Engineer: The target is Protein NO VEIN C-terminal domain-containing protein, from Betaproteobacteria bacterium TMED156.

Target sequence: MARNETKLWRKFKEKTPNIIWTRIENSASFGTPDLLGYNKNNTFFTVEMKVIKRYFKFSPHQKSFHIRHPKNSFILAETLAPCSVKLYEGSQILSLVSCTVVPEPLACDFNNISLYLDSL

Starting nanobody, numbered sequentially along the chain: QVQLQESGGGLVQAGGSLRLSCAASGSIFSRRAMGWYRQAPGKEREFVAGIFRNGVAVYADSVKGRFTISRDNDTVYLQMNSLKPEDTAVYYCAALRRANFLRPSGLAYWGQGTQVTVSS

This is the structural model for those sequences.
Amino acid sequence: MARNETKLWRKFKEKTPNIIWTRIENSASFGTPDLLGYNKNNTFFTVEMKVIKRYFKFSPHQKSFHIRHPKNSFILAETLAPCSVKLYEGSQILSLVSCTVVPEPLACDFNNISLYLDSL
Amino acid sequence: QVQLQESGGGLVQAGGSLRLSCAASGSIFSRRAMGWYRQAPGKEREFVAGIFRNGVAVYADSVKGRFTISRDNDTVYLQMNSLKPEDTAVYYCAALRRANFLRPSGLAYWGQGTQVTVSS
Repeated sequence: MARNETKLWRKFKEKTPNIIWTRIENSASFGTPDLLGYNKNNTFFTVEMKVIKRYFKFSPHQKSFHIRHPKNSFILAETLAPCSVKLYEGSQILSLVSCTVVPEPLACDFNNISLYLDSL
Repeated sequence: QVQLQESGGGLVQAGGSLRLSCAASGSIFSRRAMGWYRQAPGKEREFVAGIFRNGVAVYADSVKGRFTISRDNDTVYLQMNSLKPEDTAVYYCAALRRANFLRPSGLAYWGQGTQVTVSS
């Protein structure tokens, strides 16, 4: 699982050449997303990365972060079968953990996700 | 059944402006990414502009700064300024089942198209 998120990050960085990325490695502020991005429109945003088989899992701190930051917080999800990459708004986090219907993503596929993030 | 109807096409001189509209029967727009595509004779249909379900707009490089996509509840608009002869094409509105403007699936809903002709 950690290897799969590392692979997701490497592809994501490669496919988003117009974003300046900062890895957030902060043990003092629980629930902080994995990535801080900055695009050519001078927009900051965050990205939480997840590789999932079927169900999303988030810590209580991750849920709290995304609820409190309804704009410019995103969840990048990769499903392993079939392989598909989706971007969700962070505000969808409670819907994503529901067992009923998976909500619609903002964008699908790395190139389309890059198009979205570049245009924030 | 979802039906998309484009309007606002026509003949305009280079440097002029047109505003296209796309009306949907039903409440499809709030749940889907919406896009404009165009097809010149003998060419493949190409992406022009899209609006993600949260309102973020994206554009093909060839139209950035000249075209603006927007939406209200049941209508999507394309404001086209500083038109050039190479903008001449049939313009199609699309409602995407999968939020991927760069590879719209065969499950996208398409309008009939509206002709835009830009004379020199």

Analyst: All structures and binding outcomes here are predictions from modeled interfaces, not measurements.

Engineer: What does N54->D + N100->K do to the nanobody?

Analyst: Predicted affinity decreases sharply. In the parent, CDR2's N54 hydrogen-bonds to target E89 and Y116 and rests against L106, while CDR3's N100 touches target N112. The mutant has no reliable placement, so its contacts cannot tell us why.

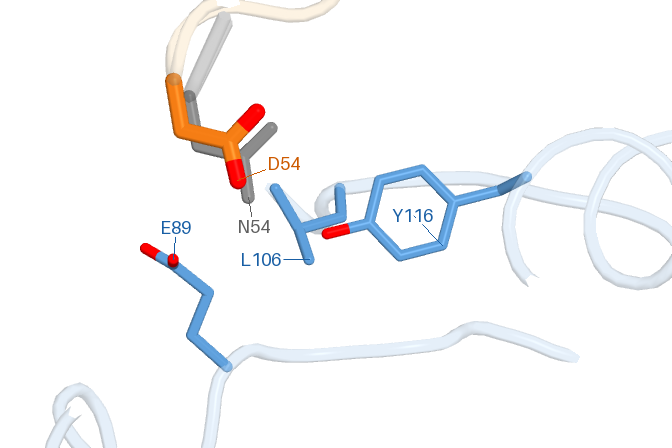
N54->D overlaid on the parent's pose near target E89, L106 and Y116, with the old side chain gray, the new one orange and target residues blue. These views use one predicted model apiece and draw its polar contacts as dashes; the text counts only contacts that most of the models share.

Engineer: And aromatics at those positions, N54->W + N100->Y?

Analyst: They are predicted to be very damaging, and no convincing complex emerges. Tryptophan may be too bulky for the spot where asparagine meets target E89 and Y116, though the tyrosine could also contribute.

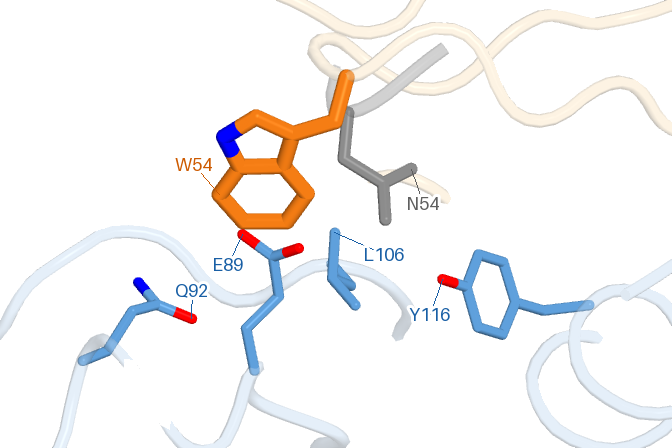
N54->W superimposed on the parent's pose, with target E89, Q92, L106 and Y116.

Engineer: How about N54->F + R98->A?

Analyst: Predicted affinity falls steeply. Phenylalanine cannot make N54's side-chain hydrogen bonds, and alanine removes most of the CDR3 arginine that lies against target C108. Either could matter, but the mutant's position is uncertain.

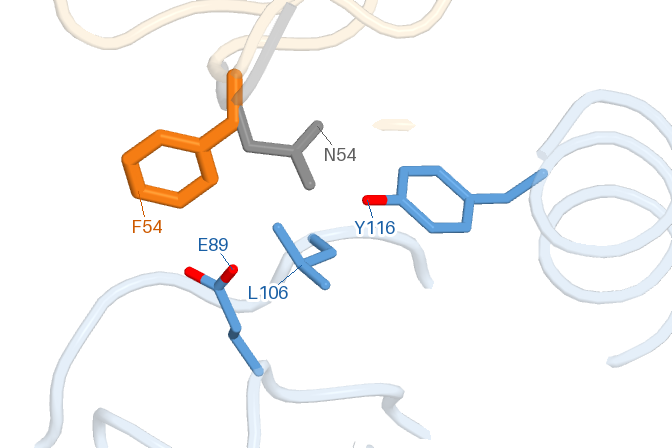
N54->F beside target E89, L106 and Y116.

Engineer: What happens with N100->D + F101->Q, both in CDR3?

Analyst: There is a large decrease in predicted affinity. Both original residues meet N112 on a target helix, N100 through packing and F101 through a backbone hydrogen bond. With no dependable new pose, a disturbed loop shape is only a guess.

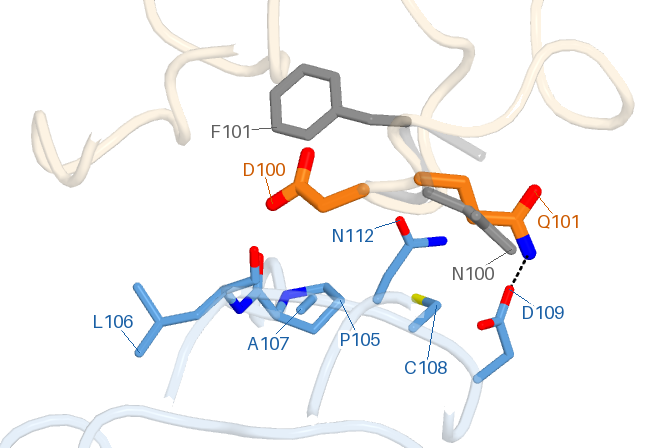
N100->D + F101->Q with target P105 through D109 and N112.

Engineer: What about two lysines, N54->K + R98->K?

Analyst: That design is predicted to be highly damaging. K54 forms a salt bridge with target E89 but loses Y116. K98 has no stable partner in place of target C108, and binder A99 leaves target A107. The new charge pair apparently cannot make up for those losses.

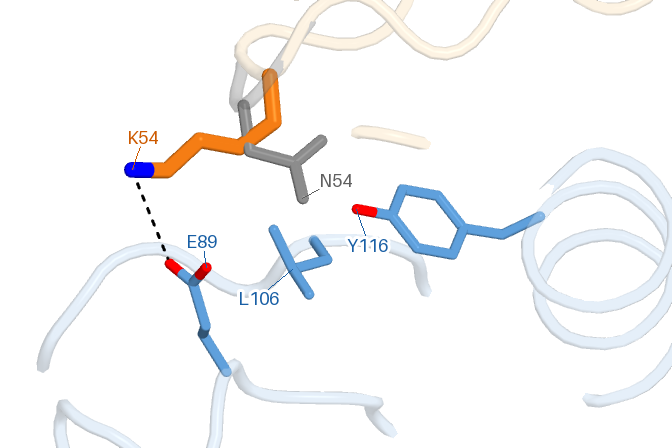
N54->K near target E89, L106 and Y116.

Engineer: How does R98->Y + A99->F fare?

Analyst: Predicted affinity decreases. Y98 lies against target P105 and C108, but F99 loses alanine's packing with A107 and its backbone pairing with C108. Binder R53 and R97 gain salt bridges while F52, N54 and N100 shed contacts, suggesting that the larger side chains shift how the nanobody sits.

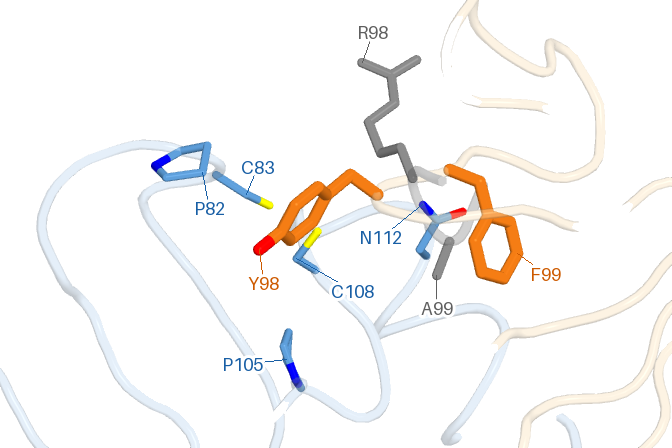
R98->Y + A99->F near target P105, C108 and N112, with the parent overlaid on the new pose.

Engineer: And F52->L + A57->G in CDR2?

Analyst: Predicted affinity drops greatly, with no trustworthy placement. In the parent, F52's ring spans target L106, A107, N112 and Y116, whereas A57 only grazes S119. Leucine may cover that patch poorly, and glycine may loosen the backbone.

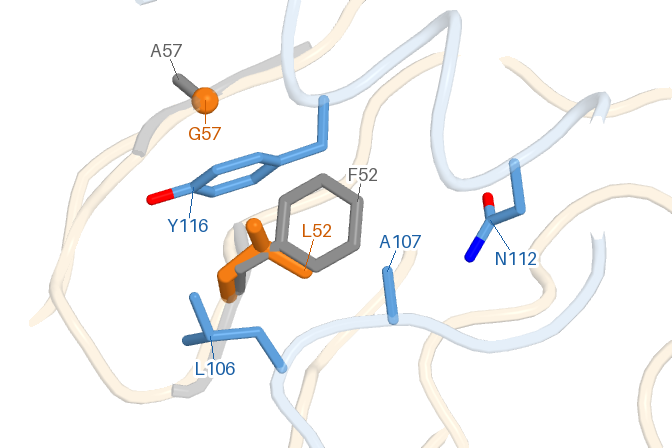
F52->L + A57->G on the parent's pose, with target L106, A107, N112 and Y116.

Engineer: What comes of A57->H + L102->N?

Analyst: It is predicted to be damaging. Binder position 57 still only brushes target S119. In CDR3, L102 nestles against target N111 and L115, while N102 merely skims N111 and N112. Losing the hydrophobic contact between leucines seems the likelier cause, although the mutations are not separated.

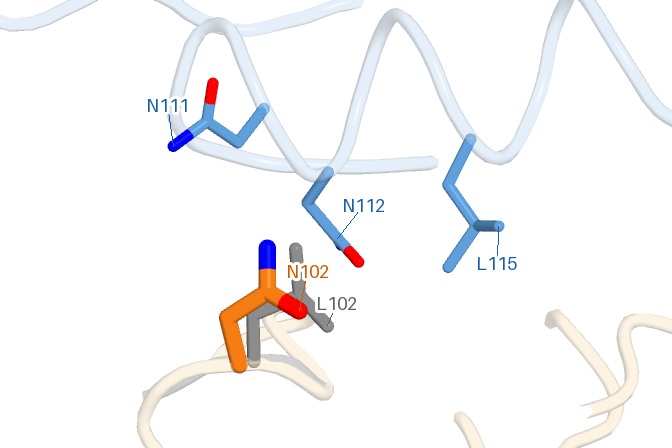
L102->N beside target N111, N112 and L115.

Engineer: What does R98->E + R103->N give?

Analyst: Predicted affinity increases, and this design becomes the parent. The contacts do not explain it well: E98 still touches target C108, N103 gives up arginine's salt bridge to target D109, and binder N54 loses its hydrogen bond to E89. An acid at 98 might better suit nearby target K86, but no salt bridge appears in this model.

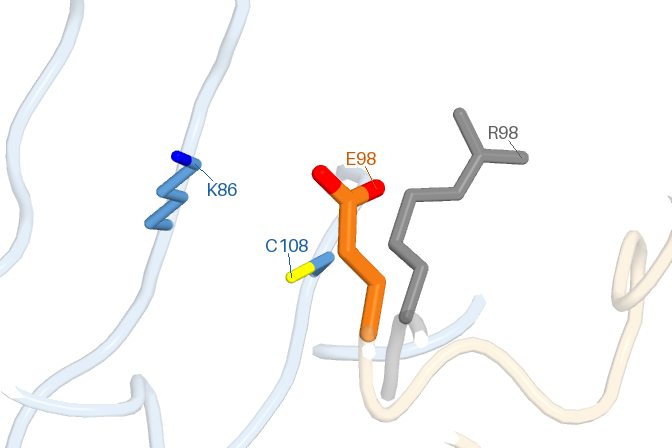
R98->E with target K86 and C108.

Engineer: From that parent, what about F52->V + V56->D?

Analyst: The pair decreases predicted affinity. V52 keeps only target Y116 from the ring's broad footprint. D56 hydrogen-bonds to Y116 but no longer touches S119. Other contacts rearrange, with binder F47 reaching target L115 and N54 regaining E89, seemingly without replacing the lost packing.

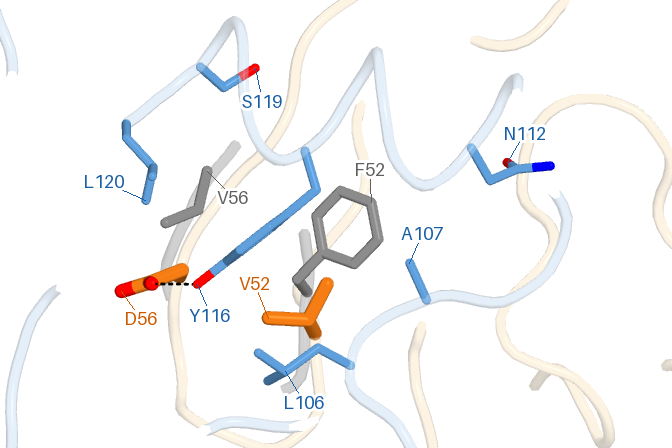
F52->V + V56->D among target L106, A107, N112, Y116 and S119.

Engineer: And N54->P + F101->I?

Analyst: A large loss of affinity is predicted. Proline gives up the hydrogen bond to target Y116 and hardly reaches it or L106. I101 keeps the backbone bond to target N112, though neighboring CDR3 contacts shift. That points toward position 54 without isolating it.

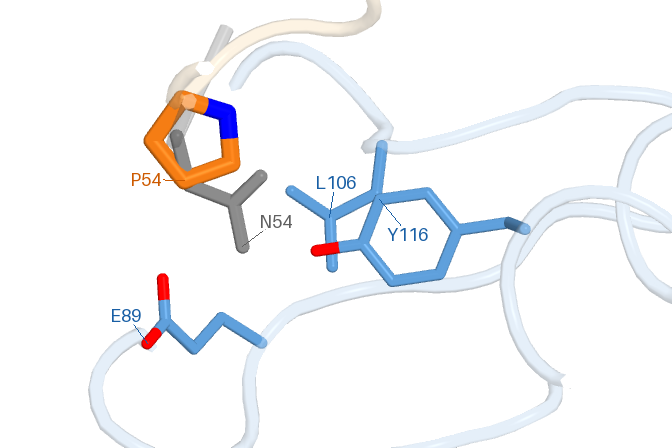
N54->P near target E89, L106 and Y116.

Engineer: How do serines do there, N54->S + F101->S?

Analyst: They are predicted to be severely damaging, and the bound arrangement is unresolved. Serine may be too short to reproduce N54's contacts with target L106 and Y116, and removing the ring at 101 could unsettle CDR3.

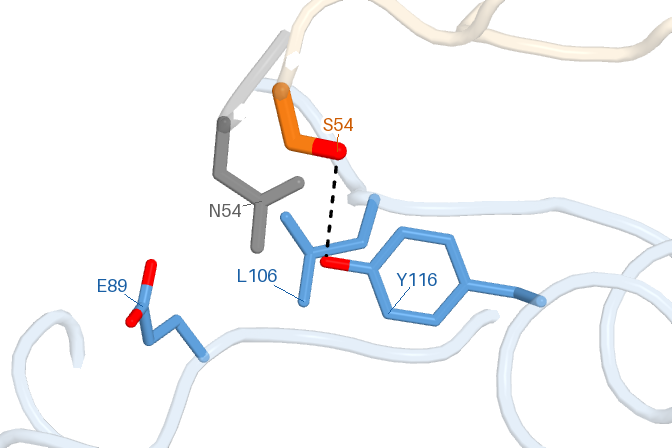
N54->S with target E89, L106 and Y116.

Engineer: What is the result of F29->T + N54->D?

Analyst: It is predicted to be advantageous, and both mutations carry forward. Position 29, in CDR1, has no lasting target contact before or after. D54 preserves asparagine's packing with target L106 and Y116 and its hydrogen bond to Y116, despite sitting near the like charge of E89. These contacts leave the gain unexplained. N54->D also appears in the damaging pair with N100->K, so context seems to matter.

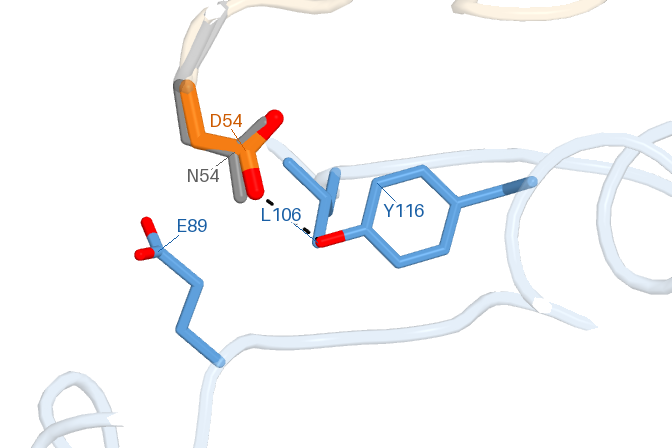
N54->D alongside target E89, L106 and Y116.

Engineer: What about A99->G + N100->K?

Analyst: Predicted affinity increases, making this the new parent. G99 gives up alanine's backbone bonds to target C108 and N112, and position 100 moves from N112 to C108. Binder E98 gains a salt bridge to target K86 and a backbone hydrogen bond to E104. Binder V56 reaches L120, while F52 leaves A107 and N112. Glycine's flexibility may let CDR3 settle differently, but the credit belongs to the pair.

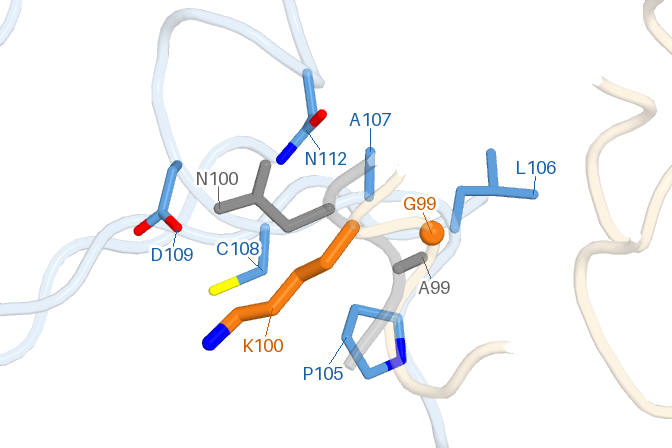
A99->G + N100->K beside target P105 through D109 and N112.

Engineer: How does R53->P + G99->D compare?

Analyst: Predicted affinity is far lower, with no credible pose. The parent's R53, in CDR2, forms a salt bridge with target E89 and hydrogen-bonds to the backbone of E104. Proline can do neither, and aspartate may restrict a loop shape that glycine allows.

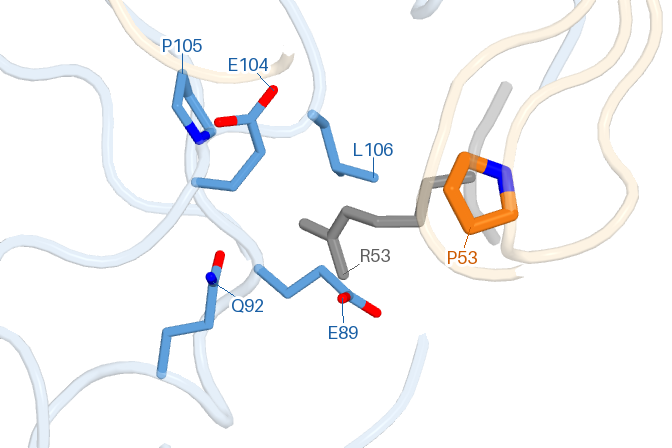
R53->P overlaid on the parent's pose, with target E89, Q92 and E104 through L106.

Engineer: And R53->I + G99->N?

Analyst: This is predicted to be strongly damaging. I53 trades arginine's polar interactions for contact with target L106. N99 hydrogen-bonds to the backbone of target P105 and L106, but binder E98 loses K86 and E104, and V56 loses L120. The lost charge pairs probably outweigh the additions.

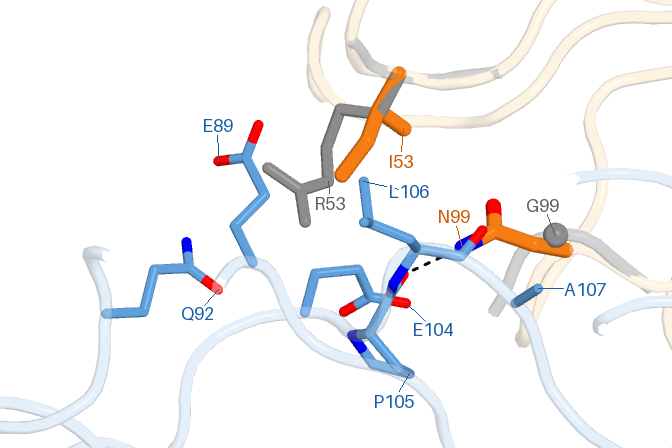
R53->I + G99->N near target E89, Q92 and E104 through A107.

Engineer: What does R53->K + N103->D do?

Analyst: It decreases predicted affinity. Lysine retains the salt bridge to target E89 but not the bond to E104's backbone. In this parent, N103 hydrogen-bonds to target D109 and N112. Aspartate loses those bonds and puts a negative charge beside D109, so either mutation could be costly.

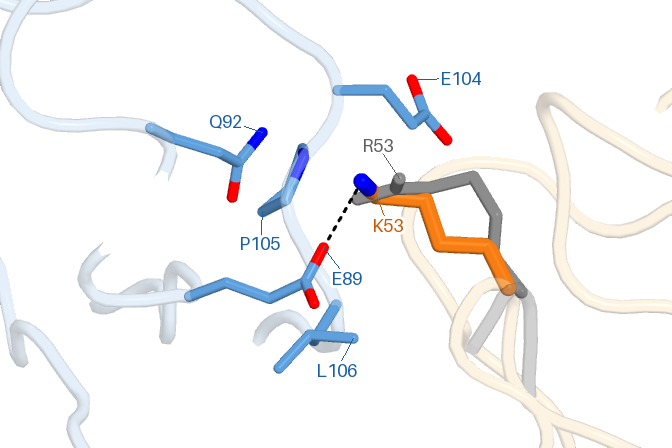
R53->K with target E89, Q92 and E104 through L106.

Engineer: How about F52->L + N103->T?

Analyst: Predicted affinity decreases steeply, and the mutant cannot be placed with confidence. Leucine removes the ring lying against target Y116, and threonine may not reach D109 and N112 as asparagine does. Both explanations are tentative.

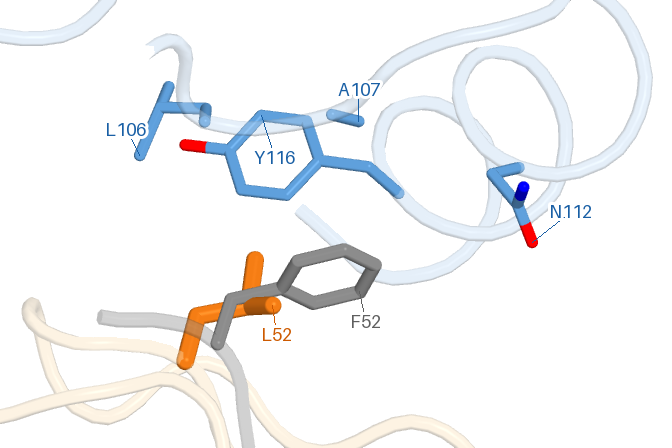
F52->L superimposed on the parent's pose, near target L106, A107, N112 and Y116.

Engineer: And F52->Y + F101->W?

Analyst: These are predicted to be very damaging. Y52 keeps target Y116 and adds a hydrogen bond to N112's backbone, while W101 retains N112 and L115. Elsewhere, however, binder V56 loses target L120, L102 loses L115, and N103 loses D109. The larger aromatics may push their neighbors out of place.

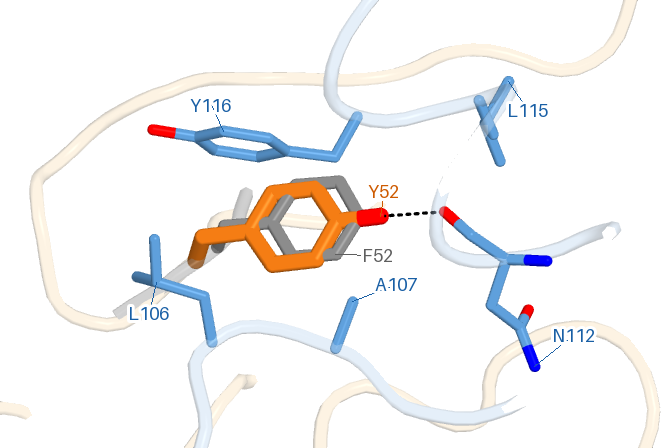
F52->Y among target L106, A107, N112, L115 and Y116.

Engineer: Which design is best overall?

Analyst: The one carrying F29->T + N54->D + R98->E + A99->G + N100->K + R103->N. Its predicted affinity is far above the starting nanobody's, and its interface is modeled with confidence.

Final sequence: QVQLQESGGGLVQAGGSLRLSCAASGSITSRRAMGWYRQAPGKEREFVAGIFRDGVAVYADSVKGRFTISRDNDTVYLQMNSLKPEDTAVYYCAALREGKFLNPSGLAYWGQGTQVTVSS

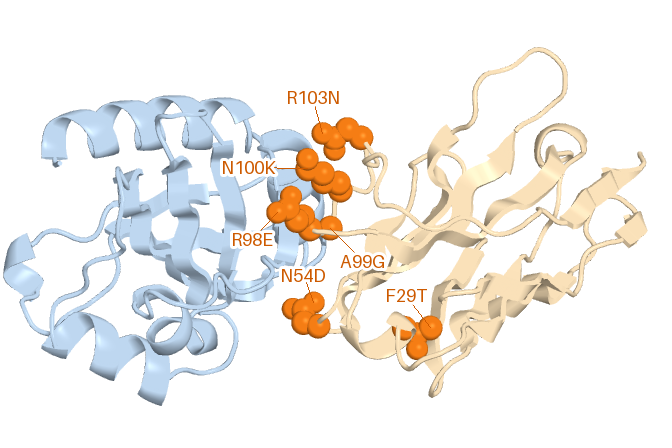
The whole final complex, with the target pale blue, the binder pale orange and side chains that differ from the start as orange spheres.

Engineer: So what does this target want from a binder?

Analyst: The predictions favor hydrophobic packing along the target's helix, supported by well-placed polar groups. In CDR2, that means phenylalanine at 52 against target Y116, with valines at 56 and 58 covering L115, Y116, S119 and L120. Arginine suits 53, reaching target E89 and E104's backbone. Position 54 favors aspartate or asparagine, which can touch L106 while hydrogen-bonding to Y116.

In CDR3, the favored combination has glutamate at 98 facing target K86, glycine at 99 and lysine at 100 against C108. Hydrophobic F101 and L102 cover target L115 while their backbones bond to N112, and a neutral amide at 103 meets D109.

The predictions argue against replacing F52, removing R53, putting aromatics, lysine, proline or serine at 54, enlarging 99, making 101 or 102 polar, or placing an acid at 103. Because the mutations come in pairs, each preference is an inference that may depend on the surrounding loops.